The target is YfnB, a hydrolase of the haloacid dehalogenase (HAD) family from Anaerococcus.

Target sequence: MIKAVLIDIDDTIFDFEKCSKNSFLKTLEKFNLKFKEEDFSYFNKVNDILWTKQKLGEINIKEVFIKRDYLMGKYFNIDIEKGLFNDLFVKFLYDEIEMVDGIEDLLLYLSDKYKIFTASNGIFKMQENRLKKSNLDKYFDKIFVSDKIGYEKPDKKFFQKIMDLTKFSNDDLIMIGDSIKSDIIGAKNSKIKSIYFNKEDKKISDKNFTYQVKNLSEIKKIL

The binder is a three-helix miniprotein of 65 residues, starting from this sequence: MLELIKEYQKLIEELKKAPPEEYEKILDQIIDVLQQMSKKSGGEHAQHYLMLYGLAYAILSKKRQ

Structure prediction before any mutation:
Amino acid sequence: MIKAVLIDIDDTIFDFEKCSKNSFLKTLEKFNLKFKEEDFSYFNKVNDILWTKQKLGEINIKEVFIKRDYLMGKYFNIDIEKGLFNDLFVKFLYDEIEMVDGIEDLLLYLSDKYKIFTASNGIFKMQENRLKKSNLDKYFDKIFVSDKIGYEKPDKKFFQKIMDLTKFSNDDLIMIGDSIKSDIIGAKNSKIKSIYFNKEDKKISDKNFTYQVKNLSEIKKIL
Amino acid sequence: MLELIKEYQKLIEELKKAPPEEYEKILDQIIDVLQQMSKKSGGEHAQHYLMLYGLAYAILSKKRQ
């Protein structure tokens, strides 16, 4: 029945926390600072606080960058030139392509049995470059990204456009992703089956997904 | 959201051609577009906007060589 797989890119193929950690390590090296796990834990705590405030409208993105540099300078007891920590961090982060554990093995397994398409929000050129740099582009029959599709997840039109372009019906497709709001609800609204990648083992009361996994390797037992 | 992405891409192309005295102005404009994208998405996936901002710094790094 399933003939093709739709798979999200961010935090399903590429692991943001691993990318962030590598970028943080490279940034510390530019300041001649040694990495400790507790330092990254503090960095993540600062990020959680500041991005939550930004989400709530209390501060803007520029203020996140400025406040983060101040807090990191204070934490390491160093004088950081205005904006320098953030600038190095985002520069290194842009180049990071750390994969979610098990993704390459999963893509190899699925490519034997199914057509594989990405289904991502974002910018096509950026996502295409990341997949090429990581040598994962060979597994995908098509790379679908919202800026090129003309709609974004969870909009039903995003999925309808993919079905129009691929000639697959909703019964032919299954969506794999980590976001309830965009991936799972988007798939449900289009009557497409889904596998929720619940990496953090969150408690979910409303089952909007068809299947749920904690590790990508579990998907081989479903598909 | 698509209009914001088009504006971002336009600003990235402007940055590639810009002289050094315009870098800060264009970066501020990019931040403003990313802020609007964040509001339209409800603040979800802030890390993706970080990646988009990182592209701007990758461009500037090449120009400084």

The site is largely helical. The target offers aromatic and aliphatic surface at Trp51, Phe65, Val90, Leu93, Tyr94, Ile123 and Met126, along with charged residues such as Lys62, Asp87 and Lys91. The binder meets it mainly through its third helix, with support from the other two.

Every structure and binding outcome here is a computer prediction, and none has been measured. Each mutant is made from the best design so far, the incumbent, and compared with it.

## Ala46Ser

Q: What does Ala46Ser do to binding?

A: Predicted binding is unaltered. Alanine, early in the binder's third helix, rests against the target's Trp51, and serine does the same. The added hydroxyl finds no hydrogen-bond partner on the target, and the starting design remains the incumbent.

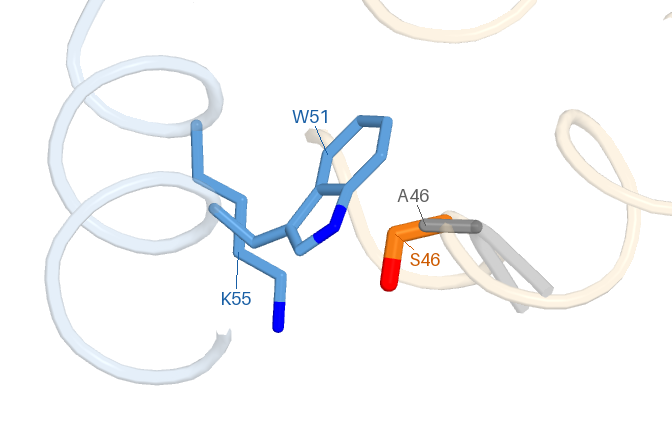
Ala46Ser, with the old side chain gray, the new one orange, and target residues Trp51 and Lys55 blue. Dashes in these pictures mark polar contacts in a single prediction; the text follows the consensus of the predictions, so the two can differ.

## Gly43Ala

Q: Would Gly43Ala be a step backward for this binder?

A: No, the prediction is more like standing still. This loop position only grazes the target's Lys55, with or without a methyl group. Elsewhere, binder Tyr57 loses its packing against target Lys91 at no evident cost. Glycine stays.

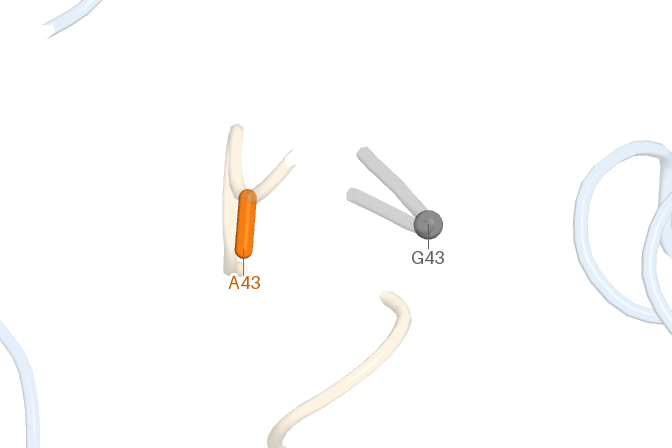
Gly43Ala, with the old binder laid onto the new pose and no target residue near enough to draw.

## Gly54Tyr

Q: Relative to the incumbent, is the Gly54Tyr mutant a tighter or a looser binder?

A: Looser, by prediction. Gly54, in the third helix, lies just within reach of the target's Val90, Lys91 and Tyr94. The mutant cannot be placed reliably, so its contacts are unknown. Plausibly the helix sits too close to the target here to accommodate a ring, and glycine is kept.

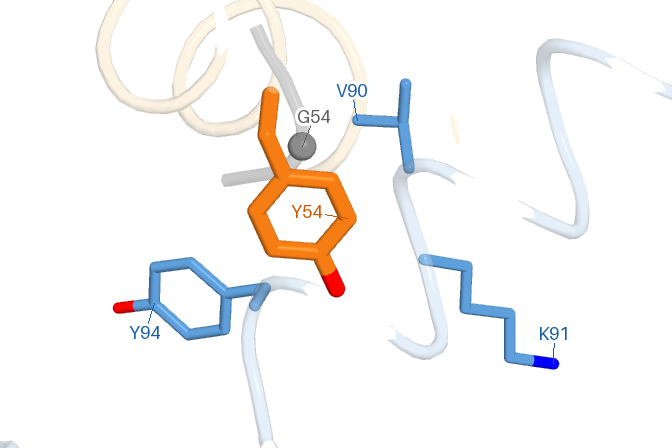
Gly54Tyr with target residues Val90, Lys91 and Tyr94.

## Leu55Arg

Q: How would you characterise the effect of Leu55Arg?

A: Favourable: predicted binding improves. Leucine at this third-helix position lies against the target's Tyr94. Arginine keeps that contact and extends to target Met126, although binder Tyr57 comes away from target Val90. No salt bridge appears, so the benefit may come from reach, since arginine's long side chain offers packing surface as well as charge. This mutant becomes the incumbent.

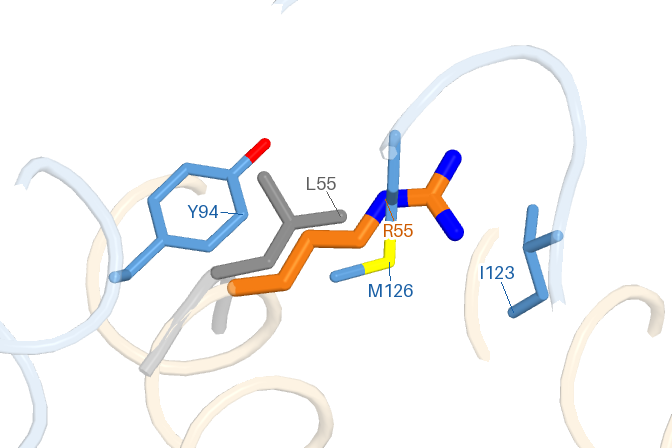
Leu55Arg with target residues Tyr94, Ile123 and Met126.

## Leu50Gln

Q: Would Leu50Gln set the binder back?

A: No, it is a predicted step forward. Leucine, in the third helix, nestles among the target's Phe16, Trp51, Phe65 and Leu93. Glutamine retains Trp51 and Phe65 and adds a hydrogen bond to target Arg68, while binder Tyr53 loses contact with target Val90. The pocket looks greasy, but an amide oxygen can accept a hydrogen bond from arginine, and that apparently outweighs the lost packing. Gln50 is carried forward with Arg55.

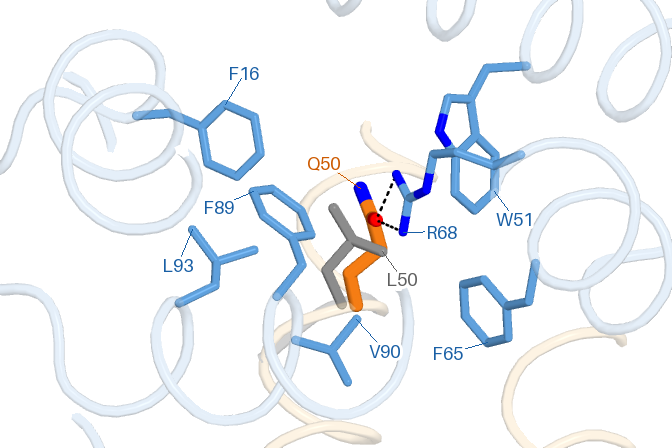
Leu50Gln among target residues including Trp51, Phe65, Arg68 and Leu93.

## Met51Tyr and Gly54Glu

Q: Do Met51Tyr and Gly54Glu together make a tighter or a looser binder than the incumbent?

A: Far looser, as computed. In the incumbent's third helix, Met51 fits against the target's Leu93, Tyr94 and Arg130, with Gly54 a turn away. The mutant yields no trustworthy arrangement of the complex. A rigid ring may not fit where flexible methionine does, and glutamate may crowd position 54, but the two effects cannot be separated. Neither mutation is kept.

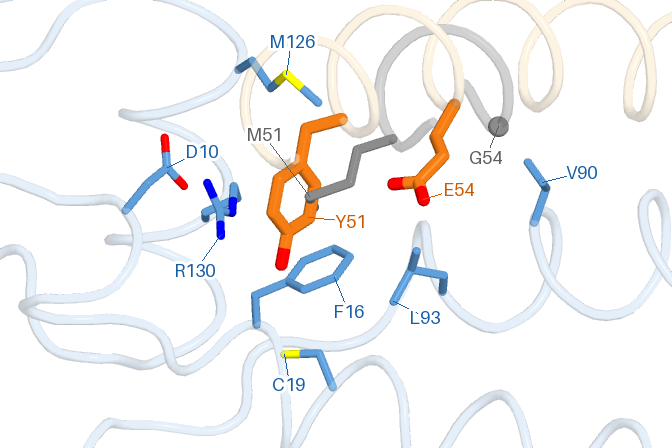
Met51Tyr and Gly54Glu with target residues including Val90, Leu93, Met126 and Arg130.

## Gln50Val

Q: What is the effect of Gln50Val on binding?

A: Unfavourable: predicted binding suffers. Valine touches the target's Trp51, Val90 and Leu93, but gives up Phe65 and the hydrogen bond to Arg68. Binder Ser61 also loses its hydrogen bond to target Lys91. With both leucine and valine behind glutamine, hydrophobic packing alone seems to serve this pocket less well. Gln50 stays.

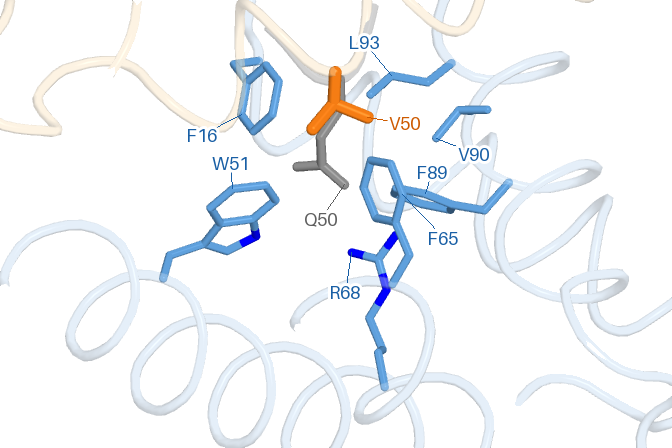
Gln50Val with target residues including Trp51, Arg68, Val90 and Leu93.

## Ala58Gln

Q: Is Ala58Gln a step backward?

A: No, modelled binding stands still. Alanine, late in the third helix, touches the target's Tyr94. Glutamine also packs against target Lys91 and hydrogen-bonds to its backbone and to target Asp95. Those additions bring no clear gain, perhaps because ordering a flexible side chain and stripping its water costs as much as they return. Ala58 is retained.

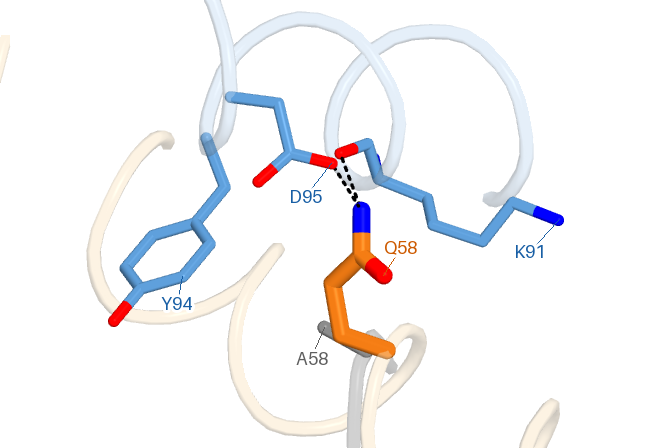
Ala58Gln with target residues Lys91, Tyr94 and Asp95.

## Ala58Leu

Q: Does the Ala58Leu mutant bind more tightly or more loosely than the incumbent?

A: Neither; the predicted affinities about match. Leucine lies against the target's Lys91 and Tyr94. Elsewhere, binder Ile31 gains contact with target Phe65, while binder Leu52 loses target Met126. A larger side chain, polar or hydrophobic, has offered no advantage here, so alanine stays.

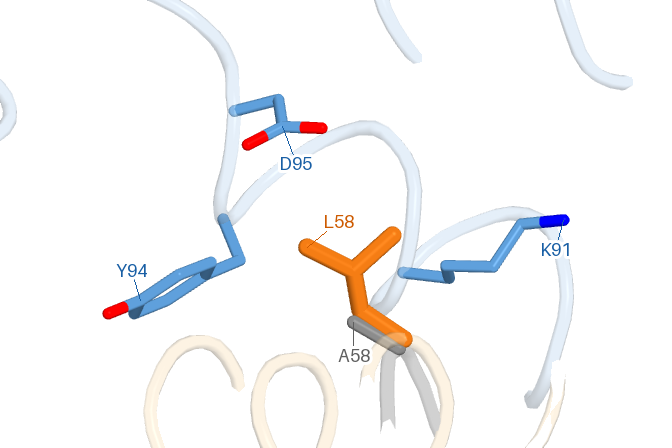
Ala58Leu with target residues Lys91, Tyr94 and Asp95.

## Arg55Ile

Q: How does Arg55Ile affect binding?

A: Unfavourably: computed binding weakens. The shorter, branched isoleucine still meets the target's Tyr94 but no longer reaches Met126. A contact regained between binder Tyr53 and target Val90 does not make up the difference. This fits the idea that reach matters at position 55, and arginine is kept.

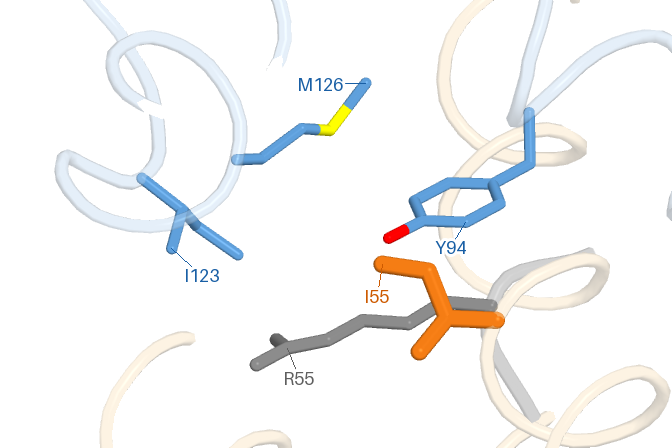
Arg55Ile with target residues Tyr94, Ile123 and Met126.

## Leu34Tyr

Q: Would the binder lose ground with Leu34Tyr?

A: Yes, predicted binding worsens. Leu34, in the second helix, only brushes the target's Ile61. Tyrosine packs against both Ile61 and Phe65, and binder Glu44 gains a salt bridge to target Lys181. These added contacts do not explain the decline, a reminder that touching more of the target need not improve a design. Leu34 stays.

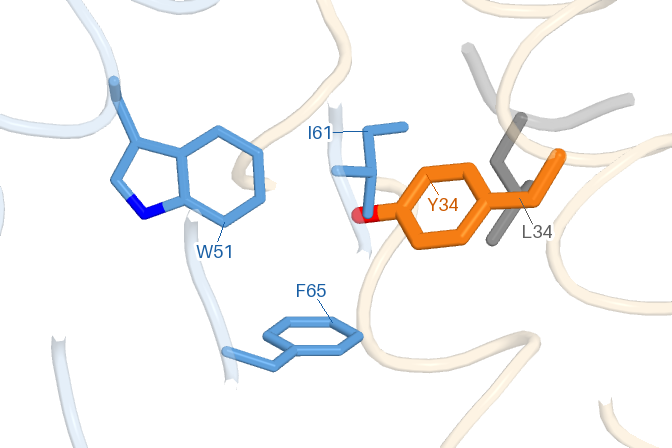
Leu34Tyr with target residues Trp51, Ile61 and Phe65.

## Gln50Ala and Arg55Leu

Q: Against the incumbent, is a mutant with Gln50Ala and Arg55Leu tighter or looser?

A: Much looser, in the prediction. Ala50 still touches the target's Trp51 and Phe65 but cannot hydrogen-bond to Arg68. Leu55 keeps target Tyr94 and loses Met126, and binder Ala58 slips off that same tyrosine. Earlier single mutations suggest that both positions contribute, though their shares are unknown. The incumbent stands.

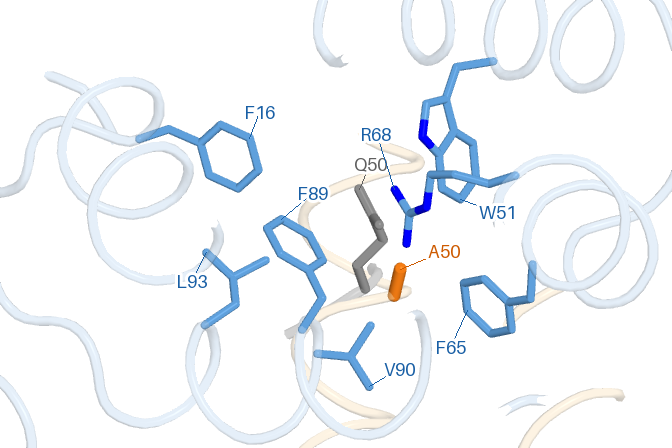
Gln50Ala with target residues including Trp51, Phe65 and Arg68.

## Leu52Ala and Arg55Ile

Q: How would you characterise Leu52Ala combined with Arg55Ile?

A: Strongly unfavourable: predicted binding falls a long way. Leu52, in the third helix, covers the target's Ile123 and Met126, which alanine scarcely reaches, and Ile55 also lets go of Met126. Binder Met1, Leu2 and Met51 lose their respective contacts with target Glu152, Gly150 and Tyr94. Since Arg55Ile alone costs less, shortening Leu52 probably adds to the damage. Both mutations are dropped.

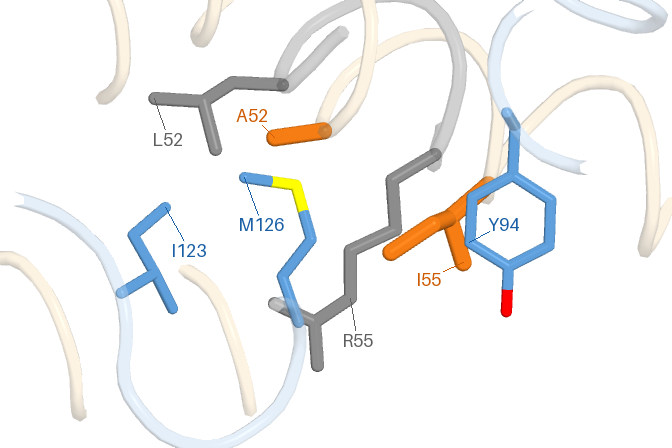
Leu52Ala and Arg55Ile with target residues Tyr94, Ile123 and Met126.

## Glu44Asp and Arg55Phe

Q: Would Glu44Asp with Arg55Phe be a step backward?

A: No, expected binding stays about level. In the binder's loop, Asp44 keeps glutamate's salt bridge to target Lys55 and adds one to Lys181. Phe55 meets target Tyr94 but not Met126. Binder Ile31 and Tyr53 gain packing, while Tyr57 and Ser61 lose hydrogen bonds and Ala58 loses its contact. The new salt bridge may offset a loss at position 55, or phenylalanine may be a fair substitute; the pair cannot tell us which. The incumbent is unchanged.

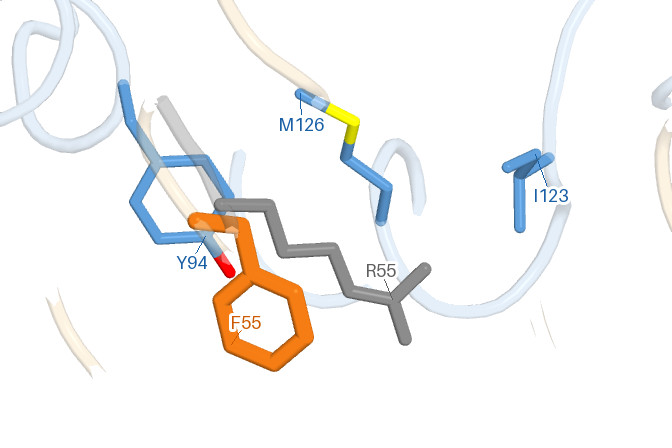
Arg55Phe with target residues Tyr94, Ile123 and Met126.

## Gln50Ser and Arg55His

Q: With Gln50Ser and Arg55His, is binding tighter or looser than the incumbent's?

A: Looser, as modelled. Serine is polar but short, and only skims the target pocket, Arg68 included. Histidine holds target Tyr94 without reaching Met126. Binder Met51 loses target Tyr94, while binder Tyr53 gains target Val90. Polarity without length seems insufficient, although neither mutation can be blamed individually. Neither is kept.

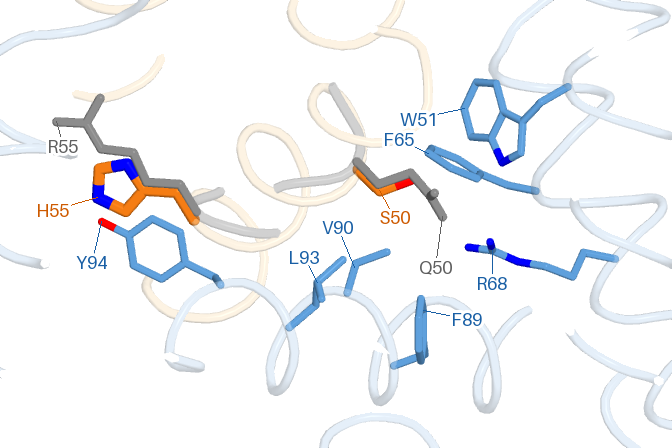
Gln50Ser and Arg55His with target residues including Trp51, Phe65, Arg68 and Tyr94.

## Arg55Met

Q: What effect does Arg55Met have on binding?

A: An unfavourable one: binding is predicted to suffer. Methionine is long and flexible, yet it too touches the target's Tyr94 and misses Met126. Binder Met51 loses its hold on that tyrosine, while binder Ser61 gains packing against target Lys91. Arginine's extra length or its flat, charged tip may be what counts, and it stays.

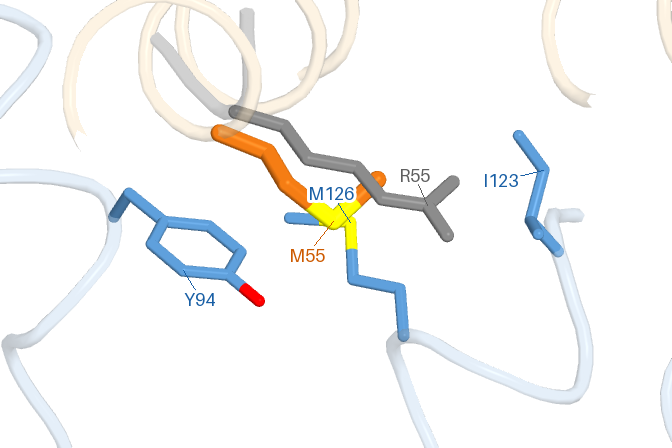
Arg55Met with target residues Tyr94, Ile123 and Met126.

## Ala46Tyr

Q: Does Ala46Tyr move the binder backward?

A: No, predicted binding hardly moves. Tyrosine leans on the target's Trp51, as alanine does, and its ring picks up no further partner. With serine also neutral, this position appears to tolerate different sizes without rewarding them. Ala46 remains.

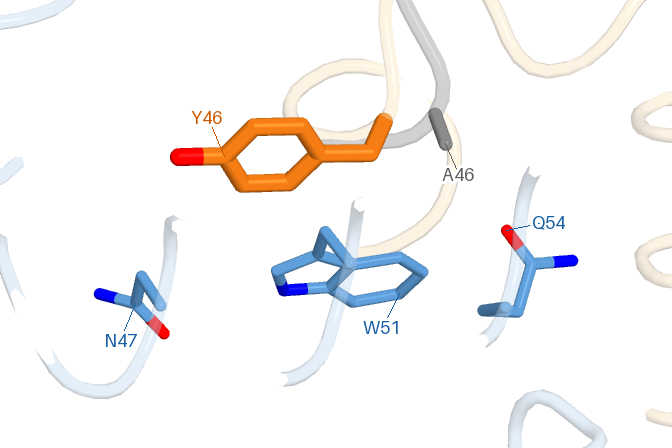
Ala46Tyr with target residues Asn47, Trp51 and Gln54.

## Ile31Leu and Tyr57Ile

Q: Relative to the incumbent, do Ile31Leu and Tyr57Ile give a tighter or a looser binder?

A: Tighter, by prediction. In the second helix, Ile31 contacts the target's Ile61 and Lys62, whereas leucine contacts Lys62 and Phe65. In the third, Ile57 preserves tyrosine's packing against target Asp87 and Lys91 but loses the hydrogen bond to Asp87. The hydrogen bond from binder Ser61 to target Lys91 goes too. A better fit of shapes may outweigh those bonds, though neither mutation can take the credit alone. Both are carried forward.

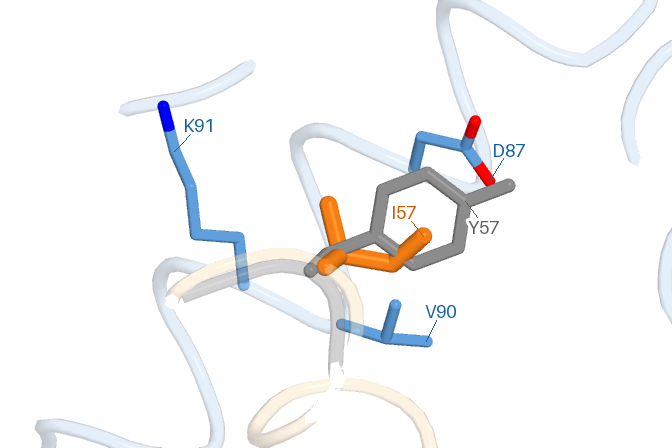
Tyr57Ile with target residues Asp87, Val90 and Lys91.

## What the target wants

The best design overall carries Ile31Leu, Leu50Gln, Leu55Arg and Tyr57Ile, and is predicted to bind far better than the starting design.

Final sequence: MLELIKEYQKLIEELKKAPPEEYEKILDQILDVLQQMSKKSGGEHAQHYQMLYGRAIAILSKKRQ

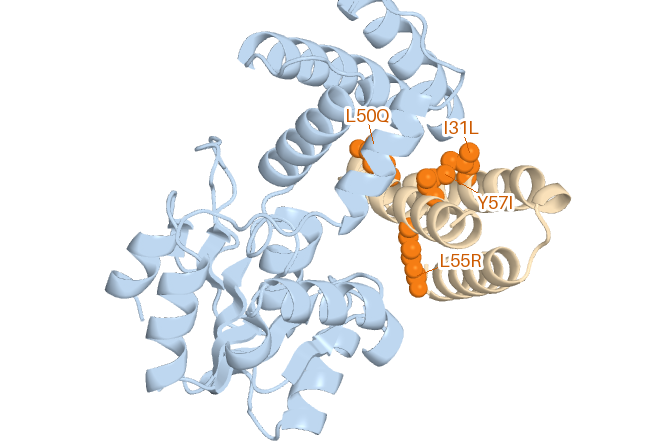
The whole final complex, with the target pale blue, the binder pale orange, and side chains that differ from the start as orange spheres.

The predictions favour a binder whose third helix carries the interface. At position 50 they prefer glutamine, which both packs against the target's Trp51 and Phe65 and hydrogen-bonds to Arg68. At position 55 they prefer arginine, which spans target Tyr94 and Met126. Leucine, isoleucine and methionine do less well there, and phenylalanine draws level in its only test, alongside Glu44Asp.

Hydrophobic side chains seem to suit the supporting positions, although that evidence comes from paired mutations. Binder Met51 lies against target Leu93 and Tyr94, and binder Leu52 against target Ile123 and Met126. Binder Leu31 and Ile57 are favoured together. Around them, the modelled complex pairs the binder's acidic Asp28 and Glu44 with target lysines.

The substitutions tried at binder positions 43, 46 and 58 make little difference. The predictions argue against replacing Gly54 with something bulky, putting tyrosine at 34, or trading the reach of Gln50, Leu52 and Arg55 for small side chains.